User: The target is an acyl-CoA thioesterase from Ruminococcus sp., possibly one domain of it, and the binder is an antibody Fv. Here are the sequences, numbered straight along each chain rather than by an antibody scheme.
Target sequence: MNIIKPYERKVFFYETDKMSIMHHSNYIRIFEETRVDFLRQAGMPFGVIEDSGLMMPVLSVECRYKSPLHFDEQFAVYPLITKFNGVSLCLSYKVISRDSGRLCAEGTSSHCFTDLSLKPVRTKHSHPEIYQIFADYTGVEITD
Starting design: VH: EVQLVESGGGLVQPGGSLRLSCAASEFTLNILAMSWVRQAPGKGLEWVSVIDYEGDSNYADSVKGRFTISRDSSKNTLYLQMNSLRAEDTAVYYCARLRGILIFAYWGQGTLVTVSS VL: DIQMTQPPSPLFASVGDRVTITCRASQSIKILLAWYQQKPGKAPKLLIYKASTLESGVPSRFSGSGSETEFTLTISSLQPDDFATYYCQQYRTLPLTFGQGTKVEIK

The two are predicted to dock like this:
């Protein structure tokens, strides 16, 4: 459907440390999974973006850890586009345990748009349909 | 530029069937959802159904079980199969293209369906 | 289902008037509200989305405000081209639902 859902899965065994807690580094990868899933649901799979000659490099990522996720625990990630001006893009992320309802982590990421030579582009003119999808979702909260 | 042209409207008796078509022009990103919206004469707008690029569909309760939305991506054509038609289905039926959010950014000019004895 | 309510039609106004059209949702839709303009015999035209974001090509005399359950479309100075019916539409949940419409007619 066109109503976007949070990204959900279980913690895998190989993602945990010897205390069976999700290793802090894996949250960065989970944020990427969340972005990929969000764009797919929004009708803008990464393959379409790449075929248009557009890249979206990551400039920064931040994660704050609130409560641990354990092996085999179900969790959901709620992305939010907090800023988009056609040149740069910022997201925030909330990681919620489905088992406990606790906020487990919060994060942010920043990105820019470039051509295949990593030269910045203004997507409003060069890729107006891609631009509009990001503009449409700016400030839009994802809910269950 | 998106252009939408509906066809297949007409007069049909109650209990009958009709198939609407909507021809869509191609454009660079042809992955957005499509929808049918109807308007009875002198009345407001009513959403009928939606289909996304993965083929998932949803329907208003008033038409669920009687209408089927589908599309042929090779022909850029949206369909609405309408069965067990009732007088209250009389309306102008608009084909619409959604954006990434569920808003109706592009509209056809509509095709009239009249259900009458 | 989320029901959208608009005040009774018609709304009478003169060219140059400030016109305000309201829309109420039966439950919170956050800011997930769009406004459309429709003239007789024509398809609707998108004016505003996300409650307050103006669609490209729409004149700046149109503005939107509100959140949660109460929303307003404002035309700052009514022009002859603005006599039409205006619909609000929520897109937080399926089924998608419209208000009944508010027709703006010449006084």
């Amino acid at each position: 459907m066109n109503i976007i859902k949070p990204y959900e899965r279980k913690v895998f065994f190989y993602e945990t440390d010897k205390m069976s807690i999700m290793h802090h580094s894996n949250y960065i990868r989970i944020f990427e999974e969340t972005r990929v899933d969000f764009l797919r649901q929004a009708g803008m799979p990464f393959g379409v973006i790449e075929d248009s000659g557009l890249m979206m490099p990551v400039l920064s990522v931040e994660c704050r850890y609130k409560s641990p996720l354990h092996f085999d625990e179900q969790f959901a990630v709620y992305p939010l586009i907090t800023k988009f001006n056609g040149v740069s893009l910022c997201l925030s992320y909330k990681v919620i345990s489905r088992d406990s309802g606790r906020l487990c982590a919060e994060g942010t990421s920043s990105h820019c748009f470039t051509d295949l030579s990593l030269k910045p582009v203004r997507t409003k003119h060069s890729h107006p349909e891609i631009y509009q999808i990001f503009a449409d979702y700016t400030g839009v909260e994802i809910t269950d | 530029e998106v252009q939408l042209v509906e066809s297949g409207g007409g007069l049909v008796q109650p209990g009958g069937s009709l198939r609407l078509s909507c021809a869509a022009s191609e454009f660079t990103l042809n992955i957005l959802a499509m929808s049918w919206v109807r308007q009875a004469p002198g009345k407001g707008l009513e959403w009928v159904s939606v289909i996304d690029y993965e083929g998932d569909s949803n329907y208003a309760d008033s038409v669920k079980g009687r209408f089927t939305i589908s599309r042929d991506s090779s022909k850029n054509t949206l369909y609405l199969q309408m069965n067990s038609l009732r007088a209250e289905d009389t309306a102008v039926y608009y084909c619409a293209r959604l954006r990434g959010i569920l808003i109706f950014a592009y509209w056809g000019q509509g095709t009239l369906v009249t259900v009458s004895s | 289902d989320i029901q959208m309510t608009q005040p009774p039609s018609p709304l009478f106004a003169s060219v140059g008037d400030r016109v305000t059209i309201t829309c109420r949702a039966s439950q919170s839709i956050k800011i997930l509200l769009a406004w459309y303009q429709q003239k007789p015999g024509k398809a609707p035209k998108l004016l505003i989305y996300k409650a307050s974001t103006l669609e490209s090509g729409v004149p700046s005399r149109f503005s939107g405000s509100g959140s949660e359950t109460e929303f307003t479309l404002t035309i700052s100075s009514l022009q002859p081209d603005d006599f039409a019916t205006y619909y609000c539409q929520q897109y937080r949940t399926l089924p998608l639902t419209f208000g009944q419409g508010t027709k703006v007619e010449i006084k």
What does the binding site look like?

Reply: It combines helical residues, including Arg40 and Glu129 to Tyr137, with loops around Met1 to Ile3, Gly43 to Pro45 and Thr138 to Thr143. Greasy patches sit beside charges: acidic Glu129, Asp136 and Glu141, and basic Arg40. In the starting design, heavy-chain Arg99 forms a salt bridge with target Asp136, heavy-chain Glu54 pairs with target Arg40, and light-chain Lys50 hydrogen-bonds to the target backbone. Every structure and every verdict on binding here is computed, not measured.

User: Round one is L29I+R99T+G100W, all heavy-chain: Leu29 is in CDR-H1, the others in CDR-H3. What happens?

Reply: The trio is predicted to bind far more weakly, so the working design stays as it is. Leu29 packs on target Met44, Glu129 and Ile130, Arg99 holds Asp136, and Gly100 hydrogen-bonds to Tyr137 through its backbone. The variant has no reliably predicted placement, so its new contacts can't be read. Losing arginine's charge and adding tryptophan's bulk may both hurt, but the round can't separate them.

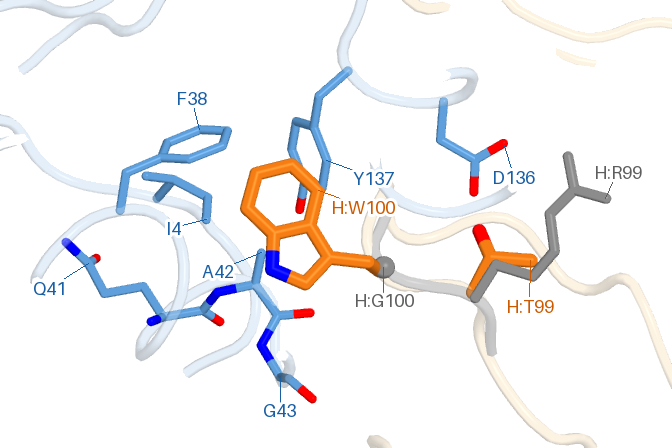
Heavy-chain G100W and R99T laid onto the earlier design's pose, near target Ala42, Asp136 and Tyr137, with old side chains gray, new ones orange and target residues blue. Throughout, dashed lines are the polar contacts of just the one model drawn; a bond that most other predictions lack is treated as absent in the text.

User: Next is heavy-chain A33P+N58I+R99H, in CDR-H1, CDR-H2 and CDR-H3. Can histidine stand in for arginine?

Reply: This combination is computed to be strongly unfavorable, and the working design is kept. Ala33 and Asn58 make only marginal contact with target Asn2 and Met1, whereas Arg99 packs on Gln132 and pairs with Asp136. Histidine is shorter and usually uncharged, so it probably makes a poorer partner for Asp136. The model is too unsure of the new pose to show what replaces those contacts.

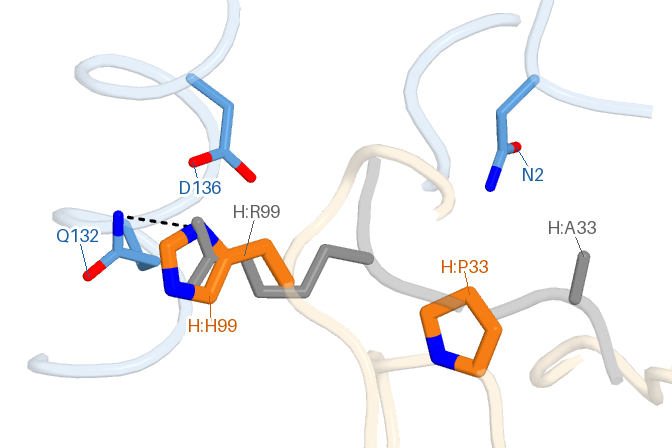
Heavy-chain R99H and A33P, with target Asn2, Gln132 and Asp136.

User: What about D56K+S57T in CDR-H2 with R99G in CDR-H3, all heavy-chain?

Reply: It underperforms in silico by a wide margin, leaving the working design unchanged. Asp56 and Ser57 only graze target Met1. Glycine has no side chain with which to reach Gln132 or Asp136, a likely contributor to the loss, though the CDR-H2 replacements can't be cleared. Again, no dependable new interface is predicted.

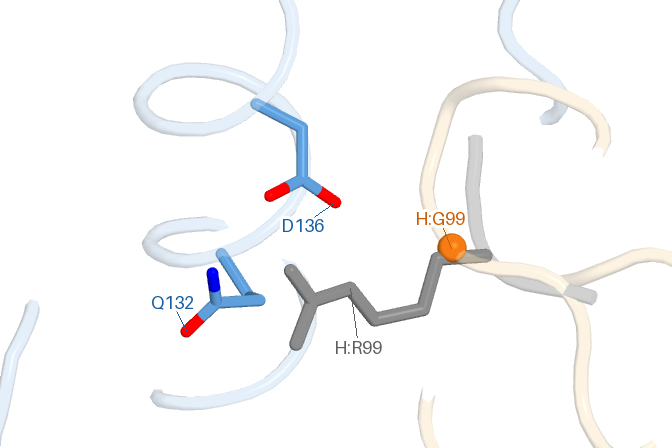
Heavy-chain R99G, with target Gln132 and Asp136.

User: Now heavy-chain S57T+N58D+R99S: two CDR-H2 replacements and a small polar residue in CDR-H3?

Reply: Predicted affinity decreases greatly, and the working design carries on. Ser57 and Asn58 begin with only slight contact to target Met1. Serine is polar but short and uncharged, so it probably can't replace Arg99's salt bridge with Asp136. The variant's own contacts remain unresolved.

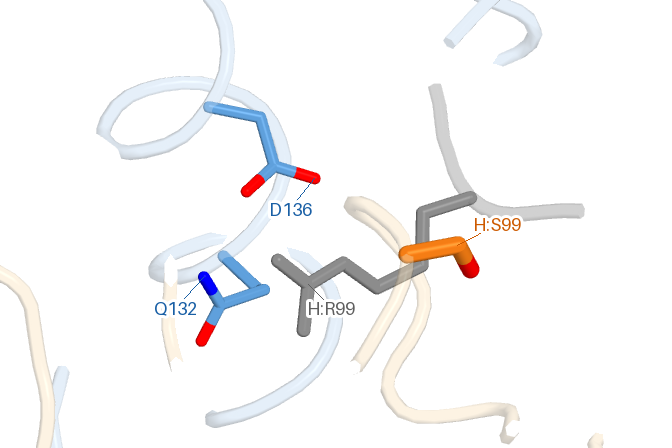
Heavy-chain R99S from the S57T+N58D+R99S round, with target Gln132 and Asp136.

User: Suppose R99S comes with D56K+N58D instead, still all heavy-chain?

Reply: That version, too, is predicted to bind far more weakly, and the working design stays put. Asp56 and Asn58 both lie at the edge of the interface, by target Met1. The shared R99S again removes the positive charge facing Asp136, which plausibly matters, but N58D is also common to both rounds. The pose is too uncertain for a finer explanation.

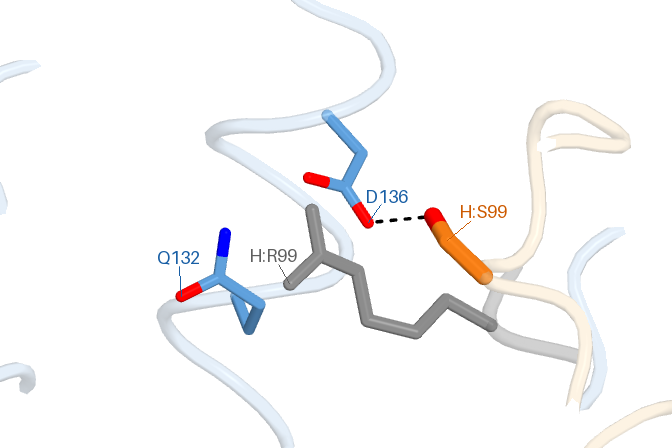
Heavy-chain R99S from the D56K+N58D+R99S round, with target Gln132 and Asp136.

User: Heavy-chain I101L is a single replacement in CDR-H3. Does moving one methyl group matter?

Reply: Predicted affinity is essentially unchanged, so I101L is not carried forward. Ile101 packs on target Asp136 and Tyr137; Leu101 keeps both and adds Val140. Light-chain Tyr49 and Lys50 gain hydrogen bonds to Asp136, while light-chain Leu94 loses its packing on Met1. Those gains and losses may roughly cancel.

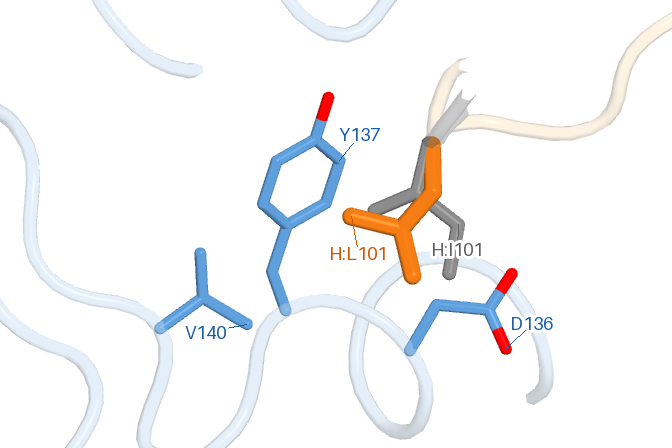
Heavy-chain I101L, with target Asp136, Tyr137 and Val140.

User: On the light chain, what does K50Y do in CDR-L2?

Reply: Alone, it is computed to be highly unfavorable, and the working design keeps lysine. The Lys50 side chain hydrogen-bonds to the backbone of target Ala135 and Thr138 and packs on Asp136 and Val140. Tyrosine lacks lysine's positive charge, which probably suits this spot beside Asp136. No trustworthy placement emerges for Tyr50.

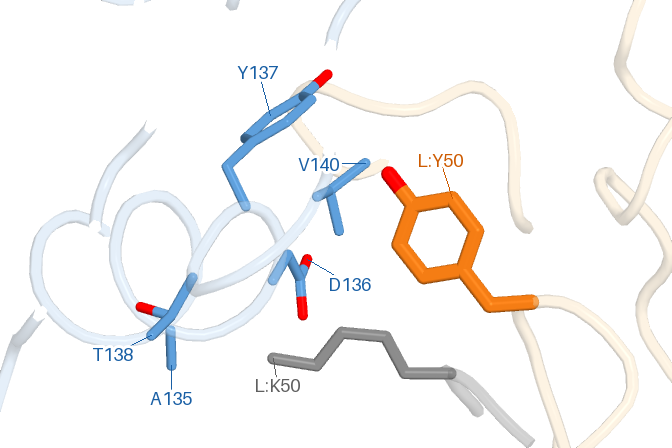
Light-chain K50Y, with target Ala135, Asp136, Tyr137, Thr138 and Val140.

User: And heavy-chain L32V in CDR-H1 and R99Q in CDR-H3, together with light-chain K50V?

Reply: The set falls far short of the working design in silico and is dropped. Leu32 has only slight contact with target Ile133, but Arg99 and Lys50 both engage the stretch around Asp136. Glutamine is uncharged and valine can't hydrogen-bond through its side chain, so both replacements may contribute. Their shares can't be divided, and the new pose is unclear.

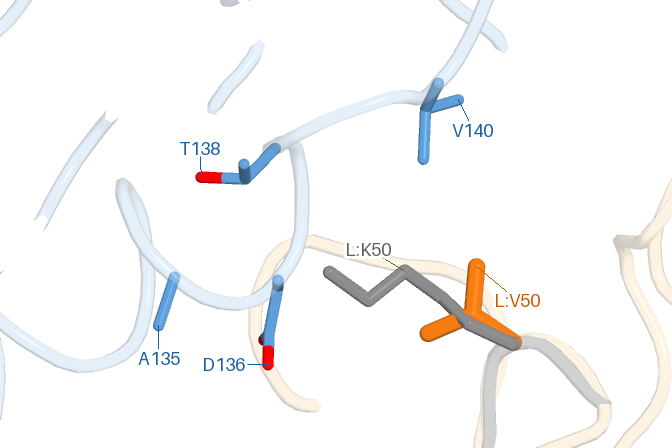
Light-chain K50V laid onto the earlier design's pose, with target Ala135, Asp136, Thr138 and Val140.

User: How about heavy-chain S57Y in CDR-H2 and R99L in CDR-H3, plus light-chain R92Q in CDR-L3?

Reply: Predicted affinity drops sharply, so none of the three is kept. Ser57 lightly touches target Met1, and light-chain Arg92 lightly touches Ile3 and Thr143. Leucine has bulk but no charge to offer Asp136, a likely weakness in this combination. The model gives no firm interface for the variant.

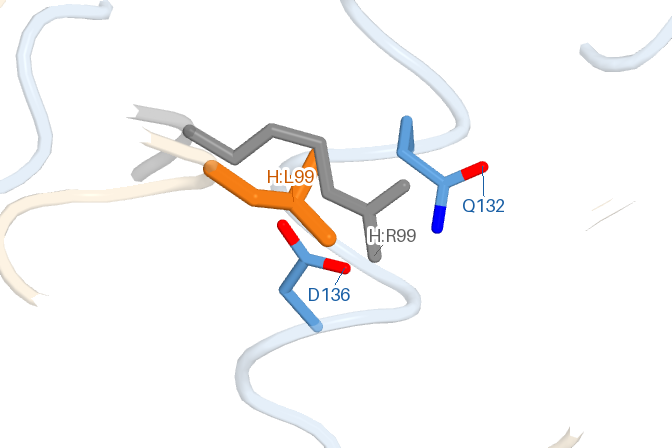
Heavy-chain R99L laid onto the earlier design's pose, with target Gln132 and Asp136.

User: Heavy-chain L102P puts a proline late in CDR-H3. Is that tolerated?

Reply: It outperforms the working design in silico and becomes the new one. Leu102 packs on target Asn2 and Ile3, while Pro102 is modelled against Asn2 only. Light-chain Lys50 gains a hydrogen bond to the Asp136 backbone. Proline's rigidity may help hold the loop, though the contacts don't prove it.

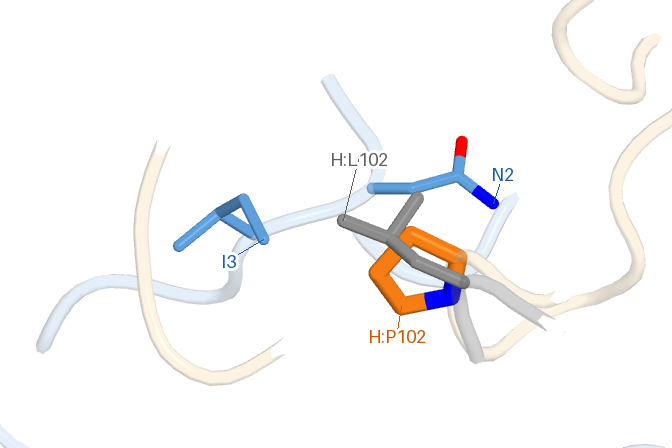
Heavy-chain L102P, with target Asn2 and Ile3.

User: With Pro102 in place, what does heavy-chain G100K do in CDR-H3?

Reply: It is predicted to bind far more weakly, and Gly100 stays. Glycine's backbone hydrogen bonds to target Asn2 and Tyr137 give way to lysine packing on Ala42, Ile133 and Tyr137. Heavy-chain Tyr53 gains a bond to the Gln41 backbone, but Leu29 loses its backbone bond to Glu129 and its packing there, and Ile31 leaves Gly43. Lysine's size probably forces the loop to shift.

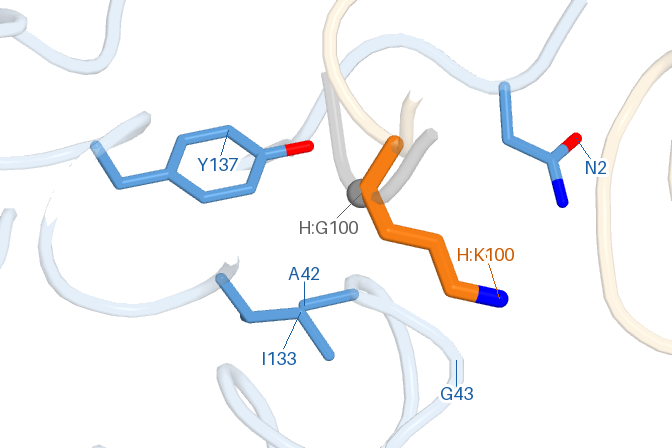
Heavy-chain G100K, with target Asn2, Ala42, Gly43, Ile133 and Tyr137.

User: Let's try heavy-chain I101L again, now beside Pro102. Same answer?

Reply: This time it is computed to be favorable, and Leu101 joins the working design. It again keeps Asp136 and Tyr137 and adds target Val140, while heavy-chain Tyr53 gains packing on Pro45. The extra nonpolar contact may help, but it also appeared in the earlier, neutral round, so the contacts don't fully explain the difference.

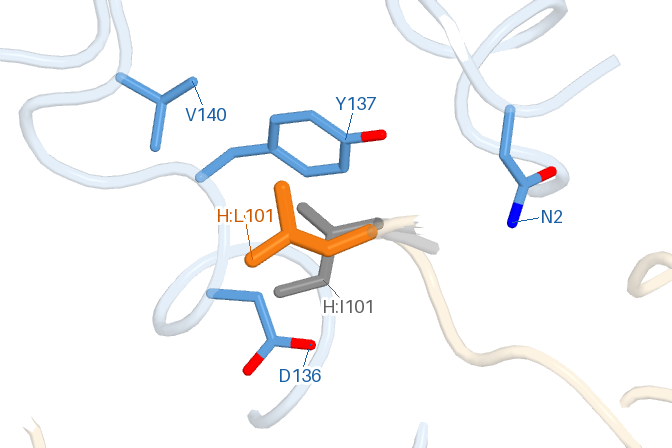
Heavy-chain I101L beside Pro102, with target Asn2, Asp136, Tyr137 and Val140.

User: Next comes heavy-chain I31T in CDR-H1 with light-chain Y91F+L94Y in CDR-L3. How do they fare?

Reply: Predicted affinity increases, and all three are carried forward. Ile31 packs on target Gly43 and Val48; Thr31 keeps Gly43, swaps Val48 for Pro45 and hydrogen-bonds to the Gly43 backbone. Light-chain Tyr94 keeps Leu94's packing on Met1 and Ile3 and adds a bond to the Met1 backbone. Position 91 touches Ile3 only slightly either way. The new polar groups probably help, but credit belongs to the set.

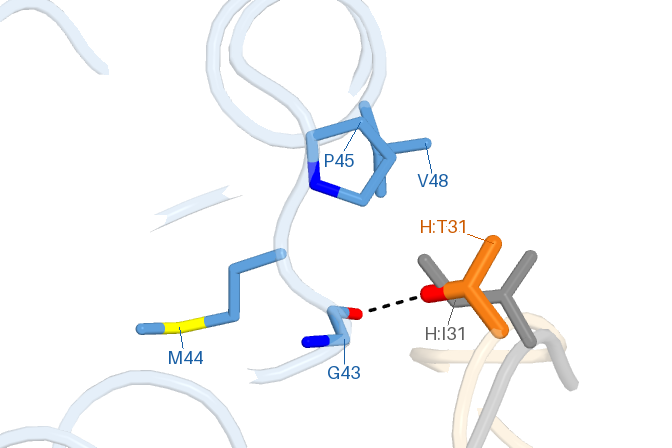
Heavy-chain I31T, with target Gly43, Met44, Pro45 and Val48.

User: Finally, heavy-chain D52N in CDR-H2 and R99P in CDR-H3, with light-chain K30R in CDR-L1?

Reply: The trio is predicted to bind more weakly, so the working design stands. Asn52 still packs on target Met1, and Arg30 keeps Lys30's salt bridge with Glu141. Pro99, however, only skims Asp136, losing the salt bridge, the packing on Gln132 and a backbone bond to Asn2. Heavy-chain Thr28's bond to Glu129 and light-chain Tyr94's packing on Met1 also go. Proline's lack of charge is a likely factor, though not an isolated one.

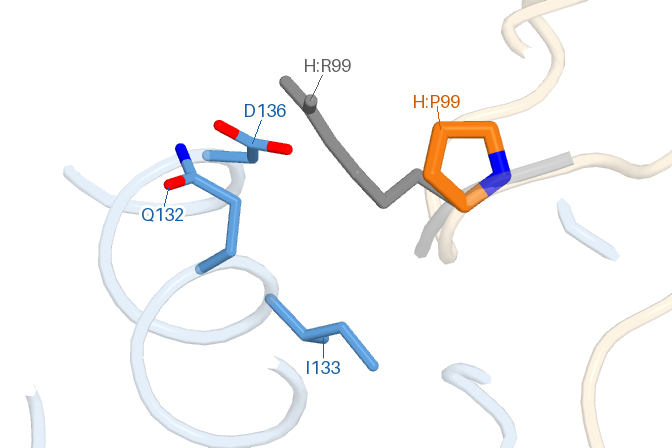
Heavy-chain R99P, with target Gln132, Ile133 and Asp136.

User: So which design finishes best, and what does this target want from a binder?

Reply: The best is the design carrying heavy-chain I31T+I101L+L102P and light-chain Y91F+L94Y, predicted to bind far more tightly than the start.
Final design: VH: EVQLVESGGGLVQPGGSLRLSCAASEFTLNTLAMSWVRQAPGKGLEWVSVIDYEGDSNYADSVKGRFTISRDSSKNTLYLQMNSLRAEDTAVYYCARLRGLPIFAYWGQGTLVTVSS VL: DIQMTQPPSPLFASVGDRVTITCRASQSIKILLAWYQQKPGKAPKLLIYKASTLESGVPSRFSGSGSETEFTLTISSLQPDDFATYYCQQFRTYPLTFGQGTKVEIK

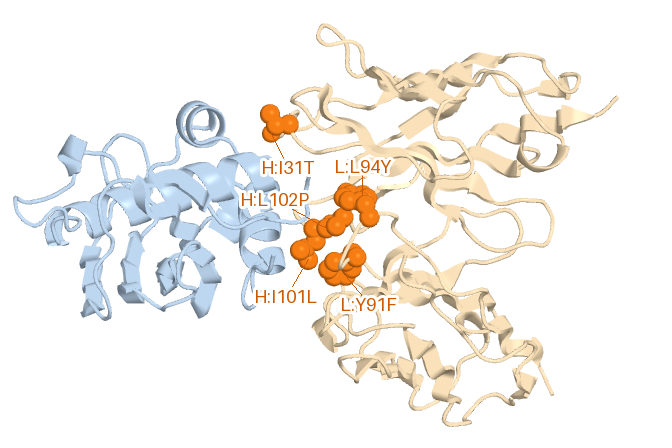
The whole final complex, target pale blue and binder pale orange, with side chains changed from the start as orange spheres.

The predictions favor a long, positively charged side chain at heavy-chain 99, facing target Asp136 and Gln132. Every round that replaces Arg99 scores worse, though always with other replacements alongside. Light-chain 50 wants lysine, reaching the backbone from Ala135 to Thr138: tyrosine alone fails in silico, as does valine in company.

Heavy-chain 100 favors glycine, whose backbone meets Asn2 and Tyr137; avoid bulk there, as lysine alone and tryptophan in a mixed round both suggest. Next to it, leucine at 101 suits the nonpolar surface by Tyr137 and Val140, with a benefit seen only beside Pro102, and proline at 102 is favored over leucine.

At the edges, threonine at heavy-chain 31 and tyrosine at light-chain 94 look promising for combining packing with hydrogen bonds to the Gly43 and Met1 backbones, but they were only tested together, with Y91F. A positive charge at light-chain 30 fits Glu141, and both lysine and arginine are modelled making that salt bridge.